Q: The target is region 4 of Sigma-70 from Sphingopyxis: MRRRDLSKVSDEDAERRMRIALSKMSARQGDILFAIRFDKTPFDELAARHGITVEEVTEDFARALGIWSRCLHARLPWLVWPWL

The starting minibinder is: GPSLEEVIEEVVDIIVEELLELADELPIPDPEEKAEILGKIGAILFLEGVKDLAESPEEYEIIKEAMLELFEEKFAPISPEIFEKFLEFLEESR

Structure prediction before any mutation:
Amino acid sequence: MRRRDLSKVSDEDAERRMRIALSKMSARQGDILFAIRFDKTPFDELAARHGITVEEVTEDFARALGIWSRCLHARLPWLVWPWL
Amino acid sequence: GPSLEEVIEEVVDIIVEELLELADELPIPDPEEKAEILGKIGAILFLEGVKDLAESPEEYEIIKEAMLELFEEKFAPISPEIFEKFLEFLEESR
Repeated sequence: MRRRDLSKVSDEDAERRMRIALSKMSARQGDILFAIRFDKTPFDELAARHGITVEEVTEDFARALGIWSRCLHARLPWLVWPWL
Repeated sequence: GPSLEEVIEEVVDIIVEELLELADELPIPDPEEKAEILGKIGAILFLEGVKDLAESPEEYEIIKEAMLELFEEKFAPISPEIFEKFLEFLEESR
């Protein structure tokens, strides 16, 4: 196979990337990522919600953010290709 | 596919862009605490990026060194305080 069919870089590619990203993170990581990124929830509130430290919230956020960003925002599709 | 150098640059660009966005938007009122948290987030993003790209311990060190050079070039002039915290956490988080 010479290369990916670029005519399929539409909604199907985005769905695959999101599914891969979510499959790589825990439910707690996903909650923390979306709460901070989209709801602007304070770190100490998330620490209380999950019964963990602010340091643990920070670590979960960073790891989840890294997975999400590379899966969804990479210009080169290689970041998700081996997982498909 | 892309060269290792192209992949490294893309990963570094993603990290830089995420840190800059978070610096503007994270809901952390204390600026010193904000810089420390951003430095830690950057170190974790960086090390996870190296880990994801490397296929051996030897490659890990080579990629880490190349990524650090590029990340310093792109990010340290923009936010020296966050970059200094990043380096501190990088040494602690091996």

A: Every structure and every effect on binding here is a computed prediction, not a measurement.

Q: What does the mutation Glu48 to Asp do in the binder's second helix?

A: It is expected to help, and this candidate becomes the reference. Both side chains form a salt bridge with the target's Arg63. Aspartate is one carbon shorter and may hold that pairing with less freedom of movement, though the contacts alone don't explain the gain.

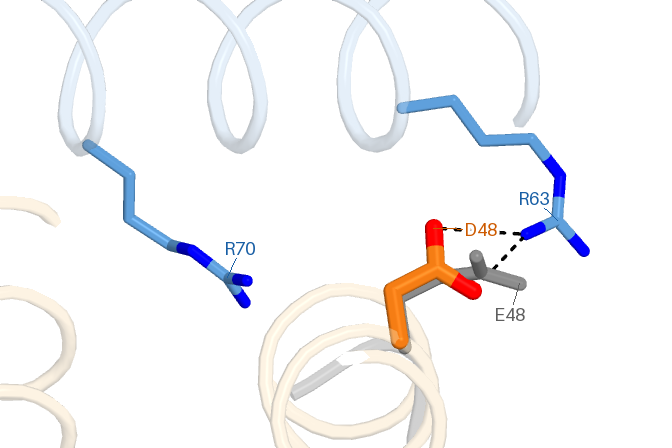
Glu48 to Asp, with the old side chain in gray, the new one in orange, and the target's Arg63 and Arg70 in blue. Only one of the repeated predictions is pictured each time, with dashes for its possible hydrogen bonds; a bond that most other predictions lack is treated as absent in the text.

Q: What about Ile37 to Arg, earlier in that helix?

A: The candidate ranks better, so Arg37 joins Asp48 in the reference. Isoleucine rests against the target's Phe43, while arginine keeps that contact and also reaches Thr58. Its longer side chain may suit the spot, but that doesn't establish the extra contact as the cause.

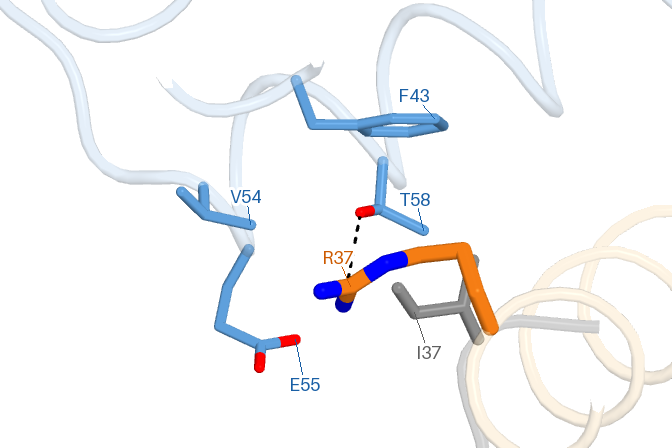
Ile37 to Arg beside the target's Phe43, Val54, Glu55 and Thr58.

Q: And Pro27 to Asn, in the loop between the first two helices?

A: It ranks about level with the reference and isn't kept. Proline lies against the target's Ile36 and Lys40, whereas asparagine finds no lasting partner. Those loop contacts appear to contribute little.

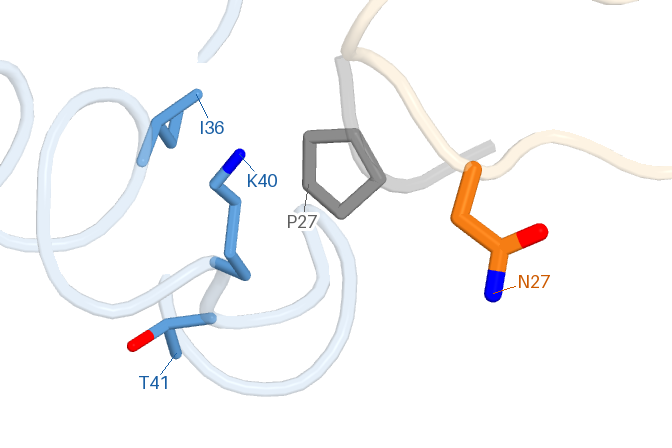
Pro27 to Asn near the target's Ile36, Lys40 and Thr41.

Q: How does Ile41 to Phe fare in the second helix?

A: It scores far below the reference. Isoleucine fits against the target's Phe61 and Ala62. Phenylalanine keeps Phe61 but trades Ala62 for Phe43 and Thr58. Meanwhile, binder Arg37 loses target Thr58 and binder Leu45 loses target Leu65, although binder Val7 gains target Trp78. The ring is probably too bulky here and disturbs its neighbors' packing.

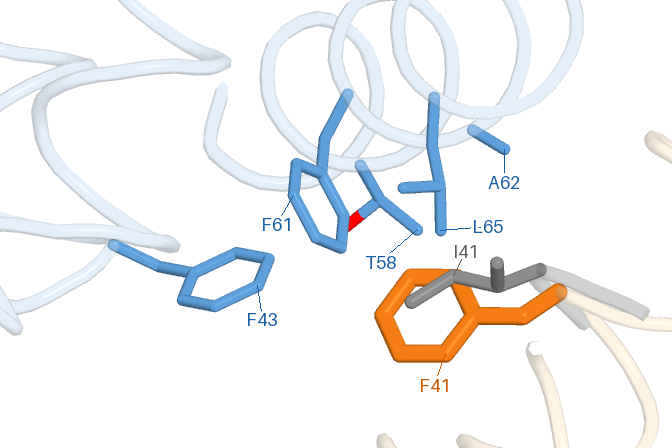
Ile41 to Phe among the target's Phe43, Thr58, Phe61, Ala62 and Leu65.

Q: What if Arg37 to Ile, Asp48 to Glu and Asp52 to Glu come together?

A: That combination is expected to hurt, so the reference stands. Binder position 37 gives up the target's Thr58, and position 48 still pairs with Arg63. Further along the second helix, Asp52's salt bridge with the target's Arg70 dwindles to a glancing contact. Since two helpful mutations are also undone, Glu52 can't be singled out.

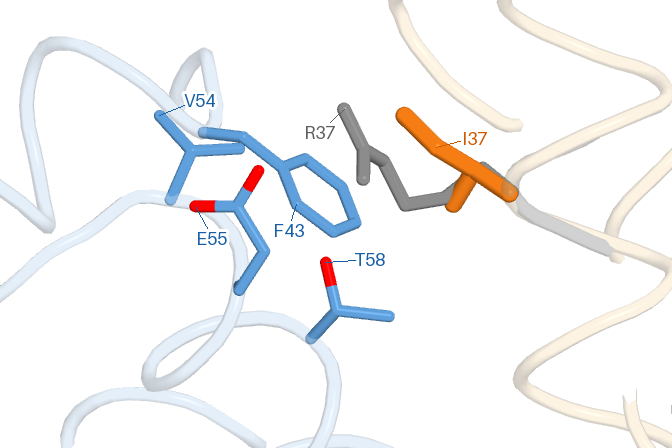
Arg37 to Ile beside the target's Phe43 and Thr58.

Q: What happens with Val7 to Phe in the first helix?

A: The ranking hardly moves, and valine stays. Valine touches the target's Leu79, while the ring meets Leu76 and Val80 instead. The binder's Pro2, Glu10 and Ile14 all lose some packing, so gains and losses may cancel.

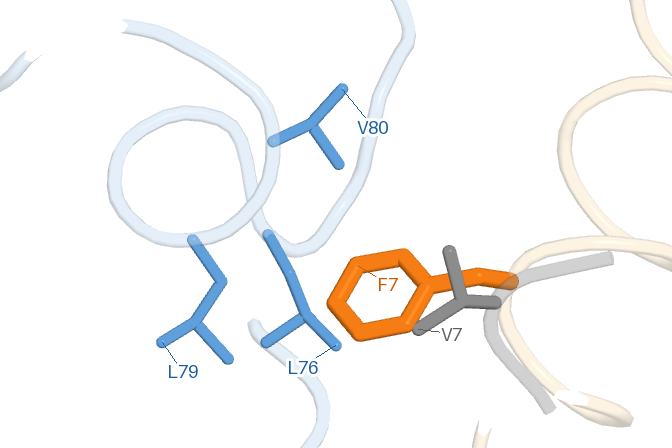
Val7 to Phe near the target's Leu76, Leu79 and Val80.

Q: And Glu10 to Asp, a turn further along?

A: It scores about the same and isn't adopted. Glutamate lies along the target's Ala74, Arg75, Leu76 and Leu79 and hydrogen bonds to the Arg75 backbone. Aspartate keeps that bond while resting against Arg75 and Trp78, so the shorter reach seems adequate.

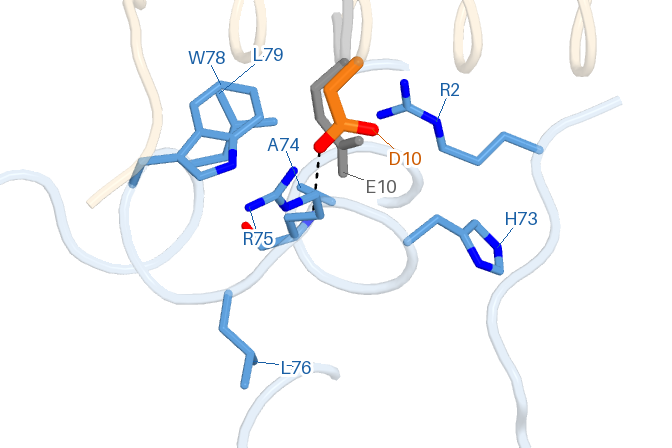
Glu10 to Asp with the target's Ala74, Arg75, Leu76, Trp78 and Leu79.

Q: How about Pro2 to Gly, Leu22 to Pro and Pro27 to Arg together?

A: This candidate is a poorer predicted binder. Near the binder's N terminus, position 2 lets go of the target's Leu76 and Trp78. Position 22 leaves the target's Phe61 and only grazes its Arg37, while position 27 loses Ile36 and scarcely reaches target Lys40. Proline at 22 is a plausible culprit, removing hydrophobic packing and a backbone hydrogen bond donor from the first helix, but its effect isn't isolated.

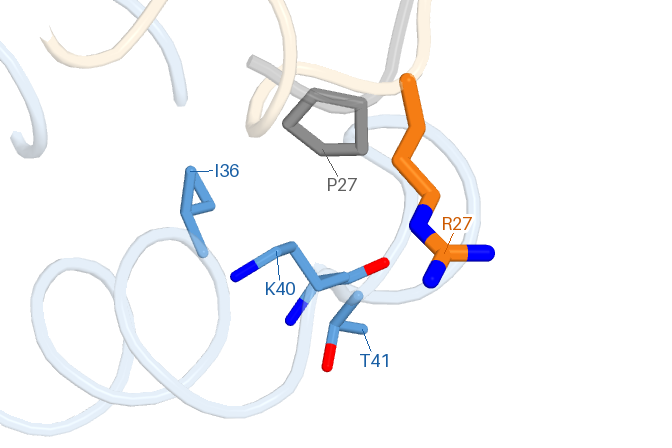
Pro27 to Arg near the target's Ile36, Lys40 and Thr41.

Q: What comes of Gly1 to Phe, Pro2 to Asp and Asp48 to Trp?

A: They are predicted to destabilize the complex greatly. The binder's tip, which touches the target's Leu76 and Trp78 in the reference, no longer holds any contact. Trp48 leans on the target's Arg63 but cannot form a salt bridge, and binder Ile44 loses that arginine too. The missing charge pair may matter, though the changes at the tip could share the blame.

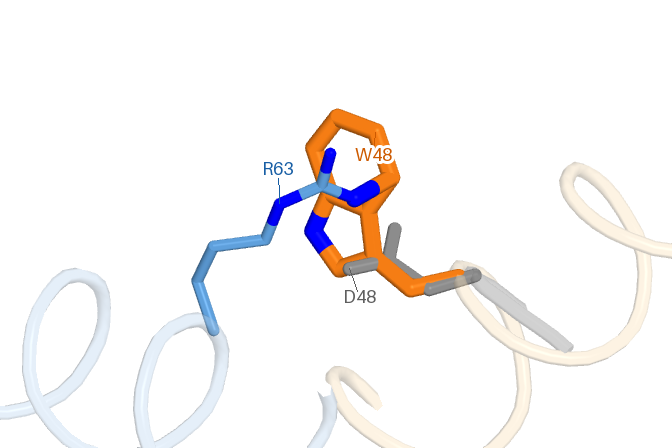
Asp48 to Trp beside the target's Arg63.

Q: What does Pro27 to Trp do?

A: It makes no appreciable difference, so proline remains. Despite its size, tryptophan settles on nothing in place of proline's contacts with the target's Ile36 and Lys40. A large hydrophobic surface presumably offers little without a partner.

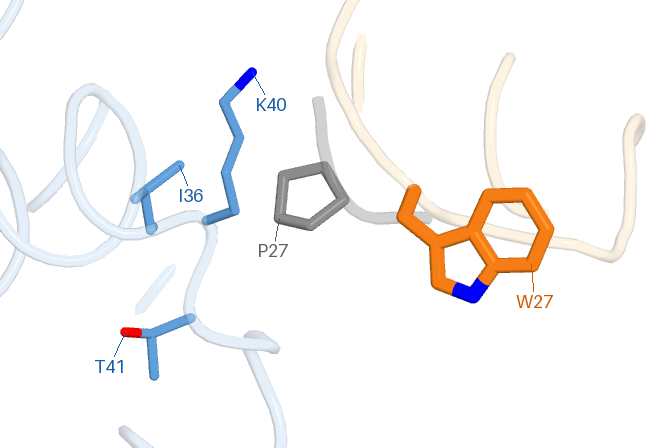
Pro27 to Trp near the target's Ile36, Lys40 and Thr41.

Q: And Leu45 to Tyr, in the second helix?

A: It ranks worse. Leucine touches the target's Leu65, and tyrosine adds Gly66 and Ser69, including a hydrogen bond to the serine. However, binder Glu18, which also bonds to that serine, loses its packing against Leu65. The ring may crowd this patch, so more contacts need not mean a better fit.

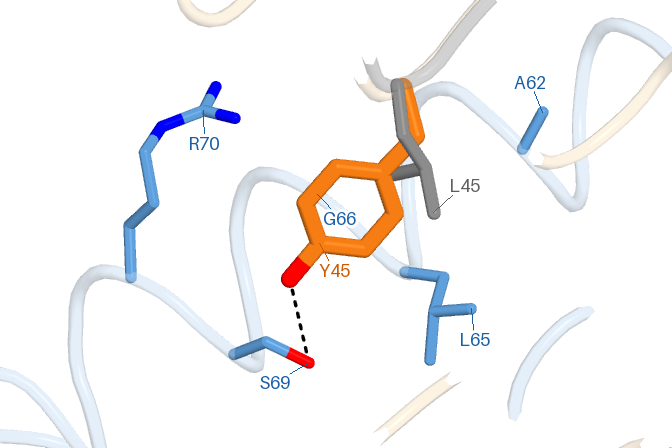
Leu45 to Tyr with the target's Leu65, Gly66 and Ser69.

Q: How does Glu10 to Asn compare?

A: It is roughly tied with the reference, which stays. Of glutamate's partners on the target, asparagine retains only Arg75, without the backbone hydrogen bond. New packing elsewhere, such as binder Val7 against target Leu76, may compensate.

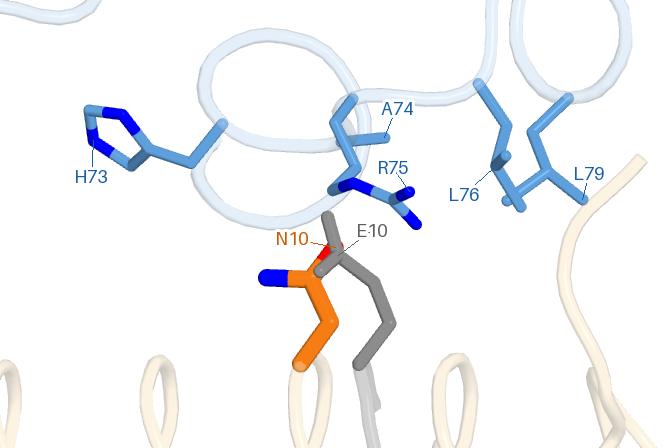
Glu10 to Asn near the target's Ala74, Arg75, Leu76 and Leu79.

Q: What about Glu18 to Asp, Glu21 to Ile and Leu53 to Ile?

A: Together they are predicted to stabilize the complex, and all three enter the reference. In the first helix, both glutamates give up salt bridges with the target's Arg37, which Ile21 merely brushes. Asp18 still touches target Leu65 and hydrogen bonds to Ser69. In the second helix, position 53 loses a faint contact with target Leu79. Binder Ile14 also moves from the target's Ala74 to His73. These contacts don't readily explain the gain, and no single mutation can take the credit.

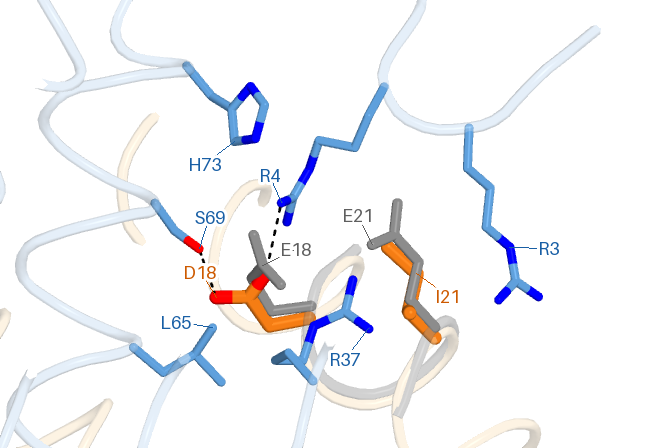
Glu18 to Asp and Glu21 to Ile with the target's Arg37, Leu65, Ser69 and His73.

Q: What follows from Asp13 to Ser, Leu20 to Ala and Asp52 to Val?

A: The candidate scores about even with the new reference, and none is carried forward. Binder positions 13 and 20 have no stable partner on the target before or after. Val52 replaces the salt bridge to target Arg70 with simple packing, suggesting that this charge pair is dispensable, at least in this combination.

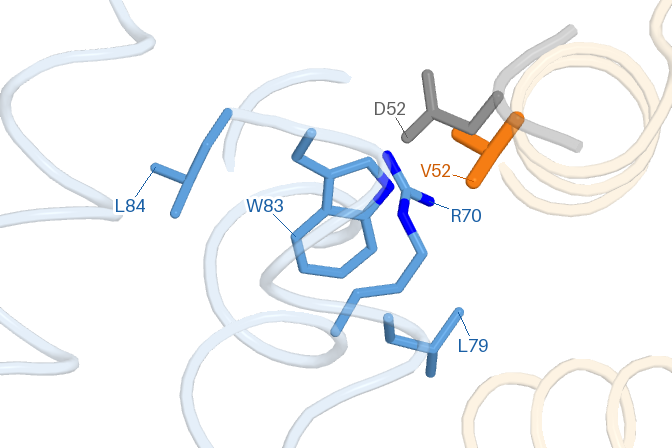
Asp52 to Val near the target's Arg70, Leu79, Trp83 and Leu84.

Q: And Ile44 to Thr, in the second helix?

A: It is expected to hurt badly. Isoleucine spans the target's Glu59, Ala62 and Arg63, while the smaller, more polar threonine reaches only Arg63. The binder shifts on the target: its first helix rearranges its contacts, and its Leu26 and Pro27 lose the target's Phe61 and Ile36, respectively. Ile44 therefore looks like a hydrophobic anchor that sets the binder's position.

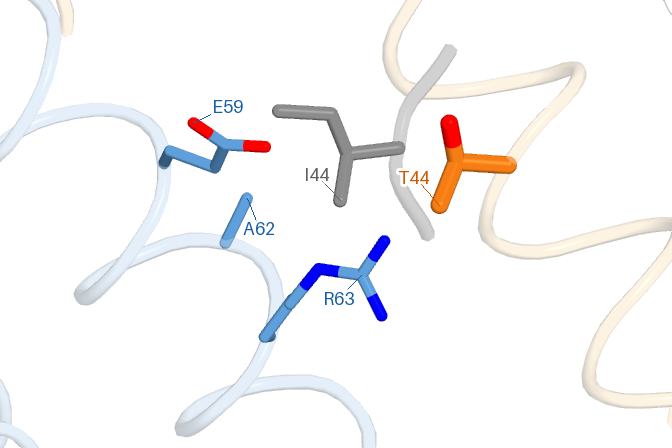
Ile44 to Thr against the target's Glu59, Ala62 and Arg63.

Q: How does Pro27 to Ile fare?

A: The ranking is essentially unchanged, as is the reference. Isoleucine drops proline's contacts with the target's Ile36 and Lys40, and binder Leu26 and Ile28 lose target Phe61 and Phe43, respectively. This loop seems able to loosen at little cost.

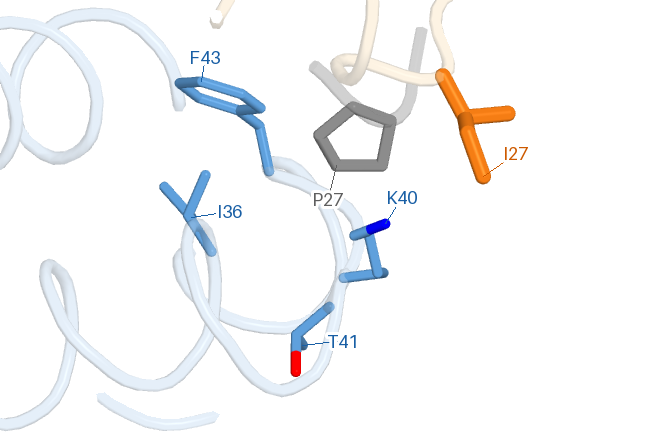
Pro27 to Ile near the target's Ile36, Lys40 and Phe43.

Q: What does Glu10 to Gln do?

A: It neither helps nor hurts noticeably, and isn't kept. In the current reference, glutamate touches the target's Ala74 and Leu76 and hydrogen bonds to the backbone of Arg75 and Leu76. Neutral glutamine rests on Ala74 and Arg75 without those bonds, and binder Lys40 loses its salt bridge to target Glu55. Apparently none of these polar links is decisive.

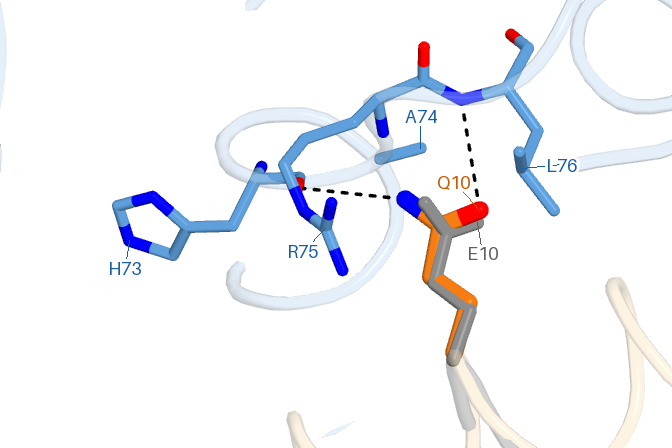
Glu10 to Gln with the target's His73, Ala74, Arg75 and Leu76.

Q: And Glu10 to Asn, now on this reference?

A: It ranks about the same, so glutamate stays. Asparagine loses the target's Ala74 and Leu76 but touches Arg75 and, this time, bonds to its backbone. Position 10 seems tolerant of polar side chains of differing length and charge.

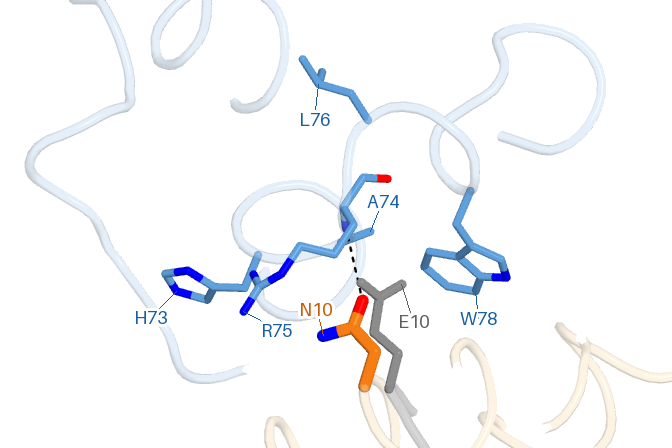
Glu10 to Asn with the target's Ala74, Arg75, Leu76 and Trp78.

Q: What about the binder's Arg37 to Ala?

A: It scores on a par with the reference, which keeps arginine. Alanine loses the target's Phe43 and Thr58, while binder Lys40 gains packing against target Glu59. Arginine's contacts thus seem unnecessary here. Its earlier advantage may have come from removing isoleucine, or may depend on the surrounding sequence.

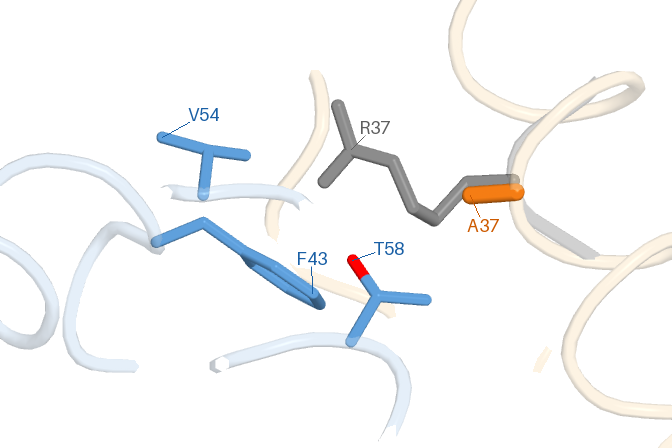
Arg37 to Ala beside the target's Phe43, Val54 and Thr58.

Q: Which design comes out best overall?

A: The one carrying Glu18 to Asp, Glu21 to Ile, Ile37 to Arg, Glu48 to Asp and Leu53 to Ile. It ranks far better than the start, and its interface is predicted with confidence.

Its sequence is: GPSLEEVIEEVVDIIVEDLLILADELPIPDPEEKAERLGKIGAILFLDGVKDIAESPEEYEIIKEAMLELFEEKFAPISPEIFEKFLEFLEESR

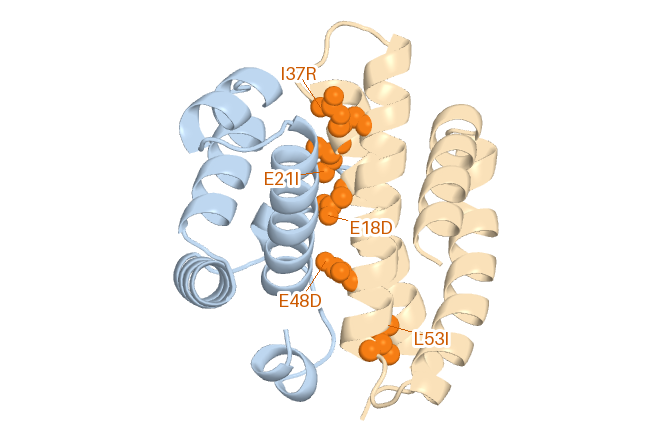
The whole final complex, with the target in pale blue, the binder in pale orange and the side chains that differ from the start as orange spheres.

Q: So what does this target want from a binder?

A: The predictions favor medium-sized aliphatic side chains against the target helix running from Thr58 through Leu65. The binder's Ile41, Ile44 and Leu45 supply them, with Leu22 packing alongside. Aromatic replacements at 41 and 45 rank worse, as does threonine at 44, so both size and hydrophobic character appear to matter.

Around that core, they favor aspartate over glutamate at binder position 48, near the target's Arg63, although that salt bridge is not a steady contact in the final model. They also favor Asp18, Ile21 and Ile53 as a set, with Asp18 hydrogen bonding to target Ser69. In the final model, binder Glu25 pairs with target Arg37, binder Lys40 with target Glu55 and Glu59, and binder Asp52 with target Arg70, though not every salt bridge seems necessary.

Binder positions 7, 10 and 27 tolerate the single mutations tried, and position 37 does about as well with alanine as with arginine. The predictions argue against crowding the hydrophobic core or making it more polar and, less certainly because they come with other mutations, against proline at 22 or tryptophan at 48.